Q: The target is a coiled coil domain-containing protein from Rhodobacterales, possibly just one domain of it: MDKETYQKKLHAQLDQWKAEIDKLQAQSREASADMQIKYQDQIKELREKRAEMAAEYDKIEAASIEAWKDFKTGADEAWDNMSKAMKSAWGRFG
The starting design is a 65-residue minibinder: ESVFEKAKRILREAAEEPDGSFETLNRKVEEAAEEIESREDLIELQFVALELFLEILKRKAKEAQ

This is the structural model for those sequences.
């Protein structure tokens, strides 16, 4: 698998995180006006952090692909576990 | 200190550790999520958890270089 193909896989993760950030923004609109102001700043920070990860993914080199496979496996597993915990918590509120 | 404020403090402390890990983050998020009793606090936990996830991810991406 060449560098560009693997970079594409890593950038697909970024699309998943963008969707979650967009969902959090939509959920935040149900909050009070004061909390919405706070959440706007947090949304901006999350988008900036996602952009920083895109820059890190653009630095990948062919010699590093095996380390990036381990990275992606760990990141995907952690993301899945975190998402399950949040989904379970939301289920308690119906 | 409320249960939710304690959970936020614990999560931030875990992320600031030099060896911060996904496993620690996931365990602390799961513990905090079980104690939250309002939708607004859960929304805020989601923001904090995602921020810390991305911080850990960035550190590990730099290690993969």
What does the site look like?

A: It is helical and largely hydrophobic. The binder's helix 3 runs from target W90 and F93, past L24, W79 and W17, to F71 and W68, while helix 2 lies against target A78. All structures and outcomes here are computed, not measured, with each variant judged by how a structure prediction model rates its interface.

Q: What do L57->M and Q65->W do?

A: The candidate ranks worse, so the start remains the current lead. Methionine keeps leucine's contacts and adds target Y57, while the terminal tryptophan trades target K59 for I60. Binder K58 and A64 lose packing, but neither edit can be blamed separately.

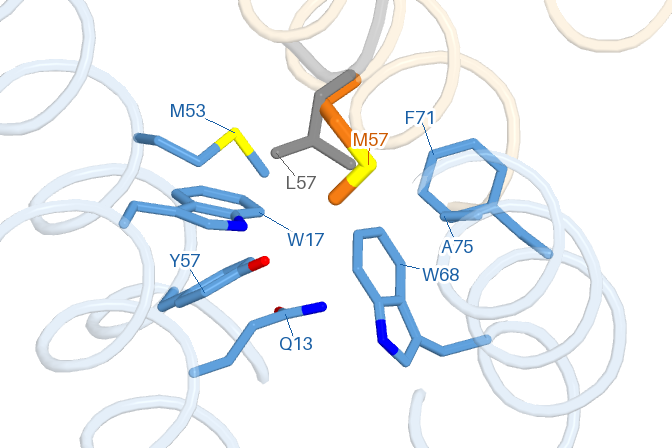
L57->M, with the old side chain gray, the new one orange, and target residues including W17, M53 and F71 blue. In every panel, a dashed line is a polar contact in that particular model; the description keeps to bonds found in a majority of the models.

Q: And A33->W with A61->M?

A: The predicted effect is strongly negative, with no reliable placement of the binder. A33's backbone hydrogen-bonds to target R92, and A61 sits against target W68 and F71. Larger side chains may crowd either spot.

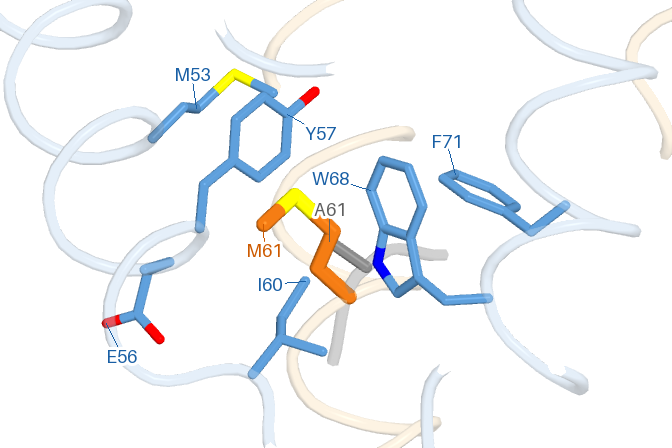
A61->M near target M53, W68 and F71.

Q: What about N26->A, R39->K and L57->V?

A: This ranks better and becomes the current lead. A26 gives up a hydrogen bond to target A78's backbone but stays against that residue, and K39 preserves contact with target W90 and F93. V57 retains target W17, M53 and F71, losing A75. Helix 2 gains contacts with target M82 and A85, perhaps because alanine lets it settle closer.

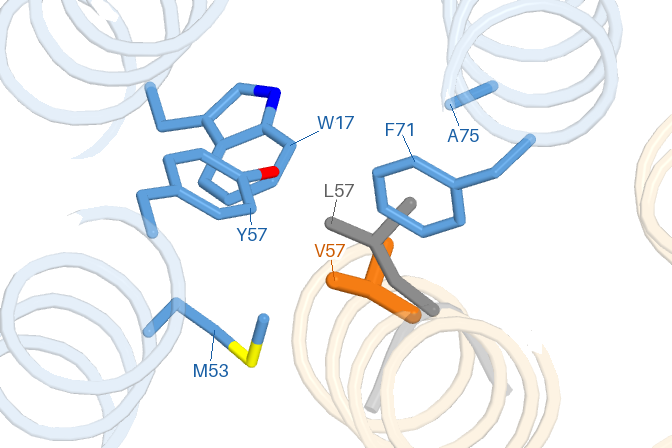
L57->V among target W17, M53, F71 and A75.

Q: How do Q46->I and F53->P fare?

A: Far worse in rank, and the complex becomes uncertain. Isoleucine cannot make Q46's hydrogen bonds to target Q27 and W90. Proline removes a ring lying against target W17, W79 and M82, and probably distorts helix 3.

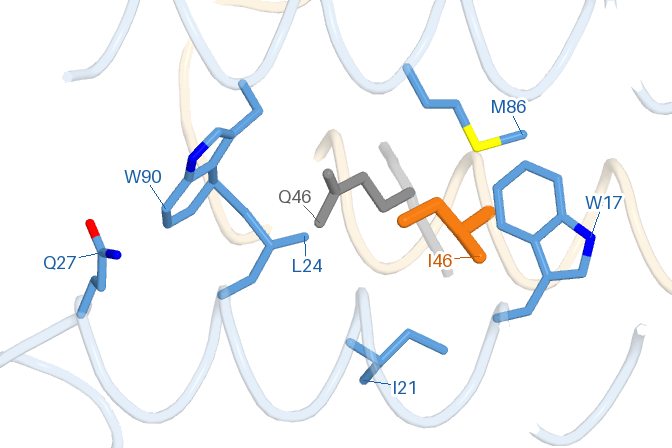
Q46->I near target L24, Q27 and W90.

Q: What follows from A33->L, L50->V and K60->E?

A: The predicted effect is neutral, and none is kept. L33 additionally reaches target M86 and A89, while binder L45 loses M86. V50 still meets target L24, L46 and W79, and position 60 touches target F71 with either charge.

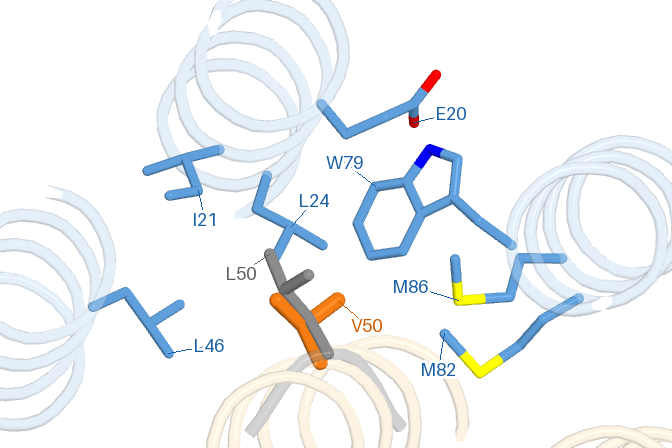
L50->V beside target L24, L46 and W79.

Q: And E30->V alone?

A: It ranks about the same and is not adopted. Either side chain rests on target A85 from helix 2, so the charge seems dispensable.

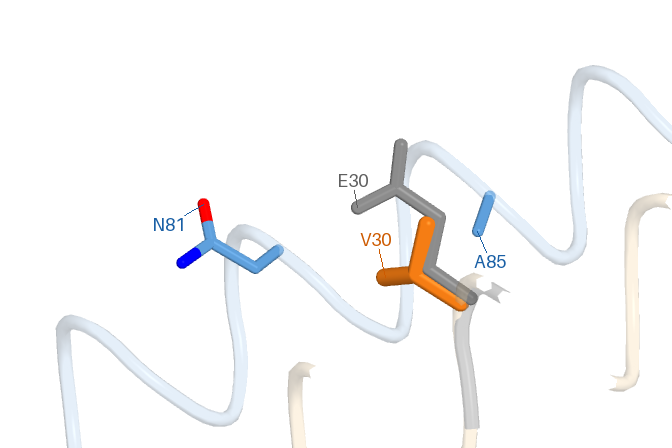
E30->V with target N81 and A85.

Q: What of S38->Y, V57->Y and A64->M?

A: The ranking hardly moves, so the current lead stands. Loop position 38 only grazes target F93 either way. The tyrosine at binder position 57 hydrogen-bonds to the target's own Y57, and M64 adds target F71, but binder F22 and Q65 lose contacts.

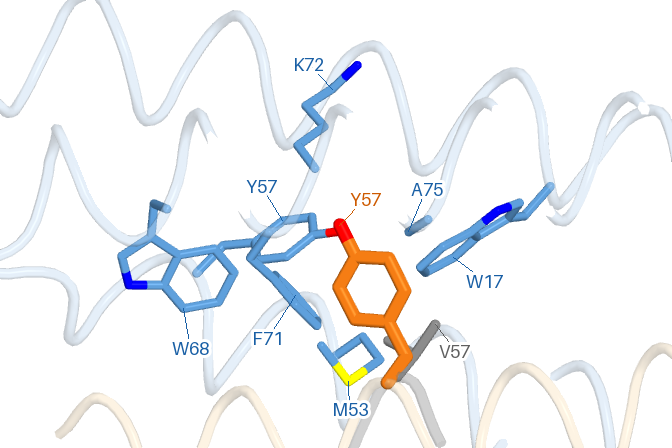
V57->Y among target W17, M53, Y57 and F71.

Q: What happens with L42->K, F47->R and A61->G?

A: The candidate ranks far worse and has no dependable bound arrangement. L42 normally fits against target A89, W90 and F93, and F47 against target L24, Y39 and L46. Burying charges there is probably costly, and glycine may loosen the helix.

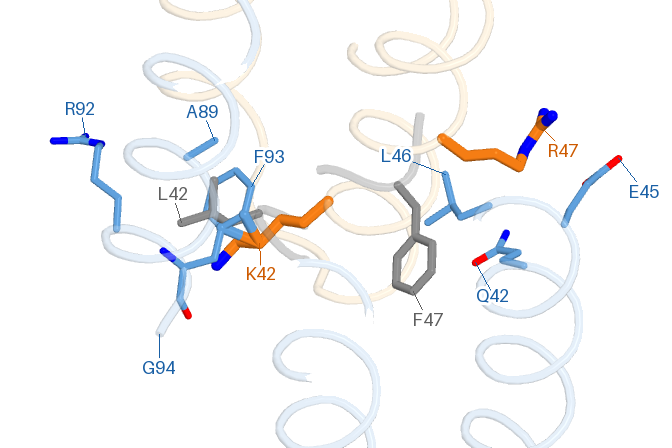
F47->R and L42->K near target Q42, L46, A89 and F93.

Q: Suppose E30->V comes with V57->A?

A: The predicted effect is positive, and both enter the current lead. V30 touches target N81 as well as A85. A57 leaves target W17 but keeps M53 and F71, and binder A26 gains target M82. Since E30->V alone is neutral, the gain likely comes from alanine or the pairing.

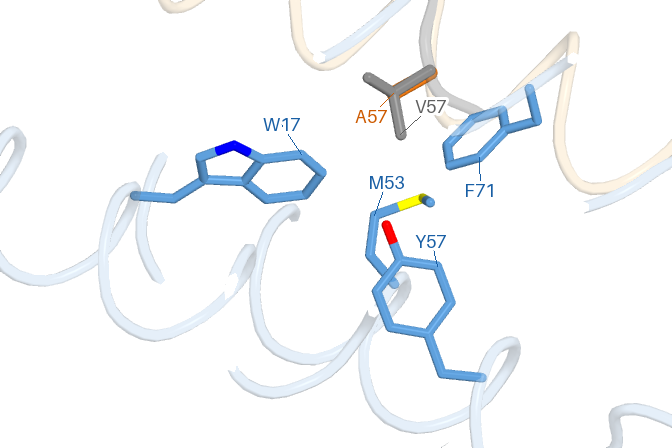
V57->A beside target W17, M53 and F71.

Q: How about S38->I, F47->L and A64->Y?

A: That ranks worse. Leucine loses the phenylalanine's contacts with target S28, I43 and L46, plausibly leaving that pocket underfilled. Y64 adds target F71, and I38 remains at the fringe.

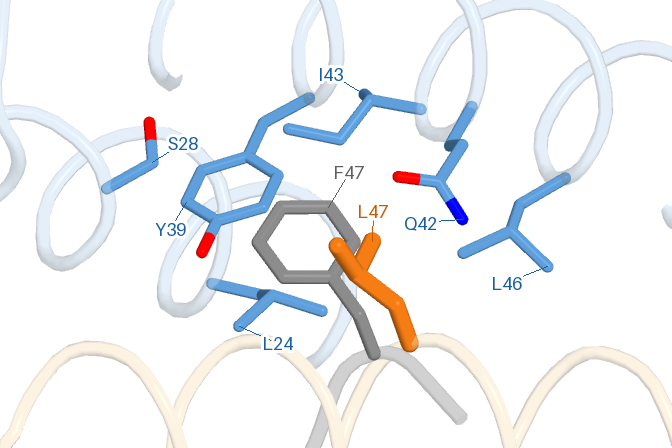
F47->L among target L24, S28, Y39, I43 and L46.

Q: And L42->V, L54->E and A61->D?

A: The predicted effect is strongly negative, leaving no trustworthy pose to inspect. Acids replace L54, which lies on target W17, L46 and K49, and A61, which touches target M53, E56 and W68. Charge burial and repulsion from E56 could both hurt, as could valine's shorter reach toward target W90.

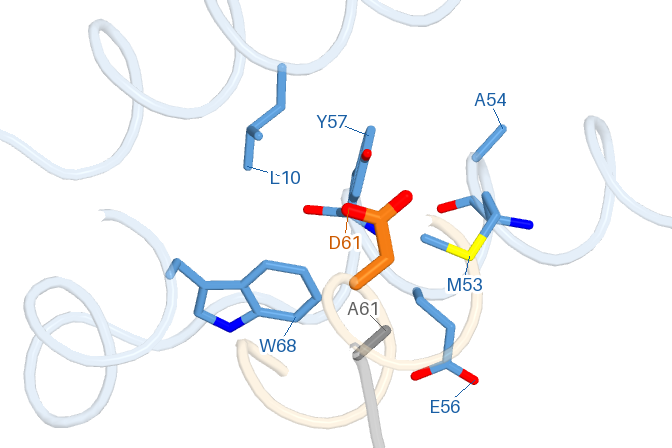
A61->D laid onto the earlier design's pose, near target M53, E56 and W68.

Q: What do A26->R and K58->N bring?

A: A worse ranking. R26 reaches target N81, which binder V30 loses. N58 exchanges a salt bridge with target E52 for hydrogen bonds to the backbone of target K49 and M53. Binder E55's bridge to K49 also disappears, so lost charge pairing may contribute.

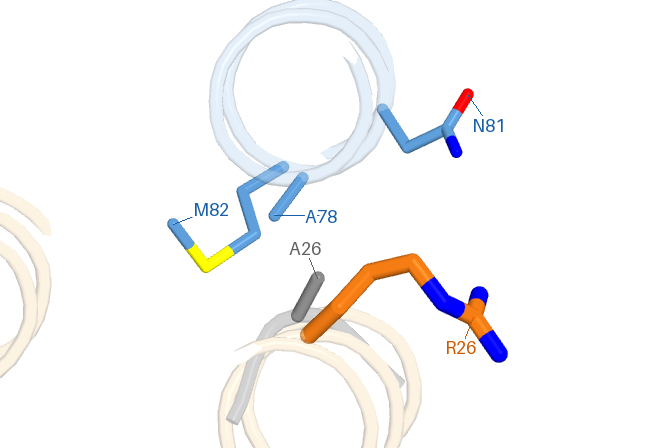
A26->R beside target A78, N81 and M82.

Q: What does F4->I do?

A: It ranks better and joins the current lead. Neither residue at this helix 1 position steadily touches the target. Binder K8 comes near the like-charged target K38, and binder I36 loses target F93, so the contacts do not explain the gain.

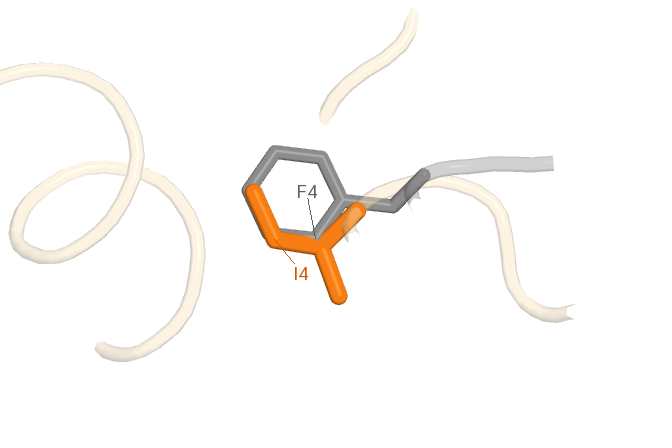
F4->I, with no target residue close enough to draw.

Q: What about E37->W, L50->I and F53->L?

A: There is little predicted effect, and the edits are dropped. W37 leans on target R92 from the loop, and I50 adds target E20 and M82. L53 keeps target W79 and M82 but loses W17 and A75. Gains and losses may cancel.

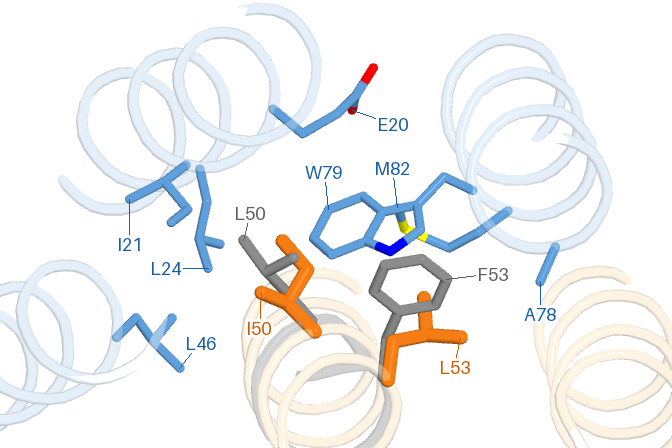
L50->I and F53->L near target L24, L46, W79 and M82.

Q: And V29->W, L42->T and F53->N?

A: This candidate ranks far worse. W29 adds target M86, but T42 trades target A89 and F93 for M86, and N53 retains only target W79. Binder Q46 also loses its hydrogen bond to target W90. Small polar residues probably cover these hydrophobic patches poorly.

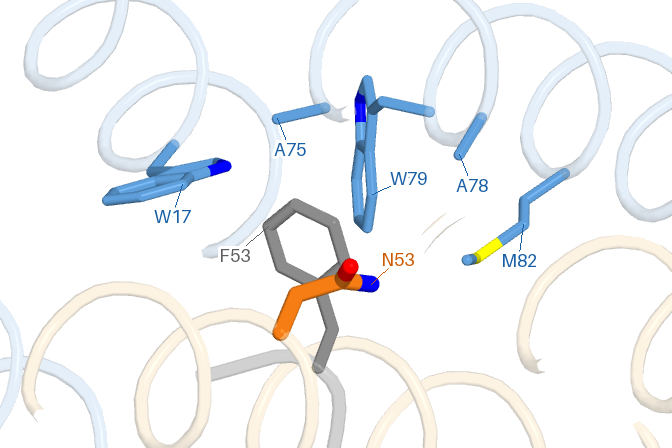
F53->N among target W17, A75, W79 and M82.

Q: How do A26->N and K39->R compare with the current lead?

A: The predicted effect is negative. Both restore starting residues and hydrogen-bond to the target backbone, N26 at A78 and R39 at F93. However, position 26 loses target M82, and binder V30 comes away from target N81 and A85.

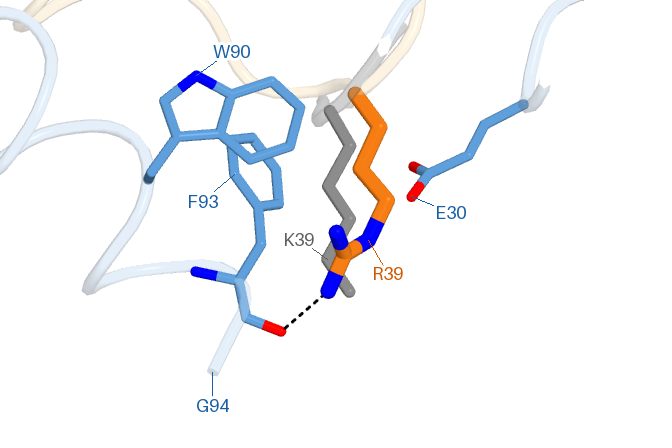
K39->R near target E30, W90 and F93.

Q: And K39->R with K58->L?

A: It ranks level with the current lead, which stays. R39 again bonds to target F93's backbone, while L58 replaces the salt bridge to target E52 with packing against E52 and M53. This suggests A26->N causes the previous decline, though leucine could be masking a cost of arginine.

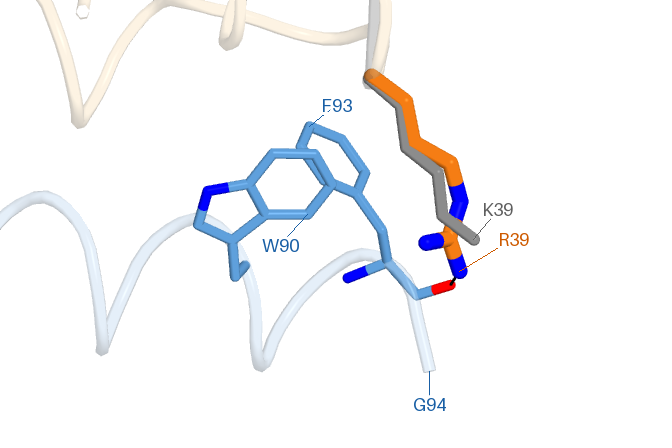
K39->R beside target W90, F93 and G94.

Q: Which design is best overall?

A: The one carrying F4->I, N26->A, E30->V, R39->K and L57->A. It ranks far better than the start, with a confidently predicted interface: ESVIEKAKRILREAAEEPDGSFETLARKVVEAAEEIESKEDLIELQFVALELFLEIAKRKAKEAQ

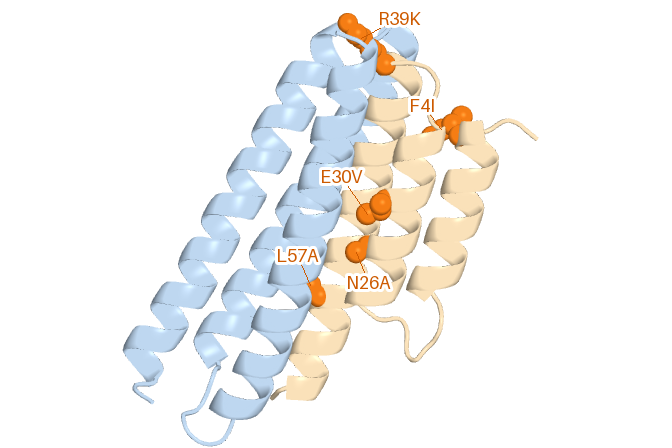
The whole final complex, with the target pale blue, the binder pale orange and side chains that differ from the start as orange spheres.

Q: What does this target want from a binder?

A: The predictions favor a hydrophobic face along helix 3: L42 against target W90 and F93, the ring of F47 among target L24, Y39 and L46, and L50, F53 and L54 over the region around target W17 and W79. Binder Q46 supplies hydrogen bonds within that face, while E44, E55 and K58 pair with target K38, K49 and E52.

They also favor alanine at binder positions 26 and 57 with valine at 30, a combination that brings helix 2 against target A78, N81, M82 and A85. Size is not the whole story at 57, since a candidate with tyrosine ties with one bearing valine. Isoleucine at 4 helps for unclear reasons.

Hydrophobic swaps at 50 and 53 appear tolerated. The things to avoid are charged or small polar residues at 42, 47, 53 and 54, proline within helix 3, and replacing Q46 or A61, although each warning rests on edits made in combination.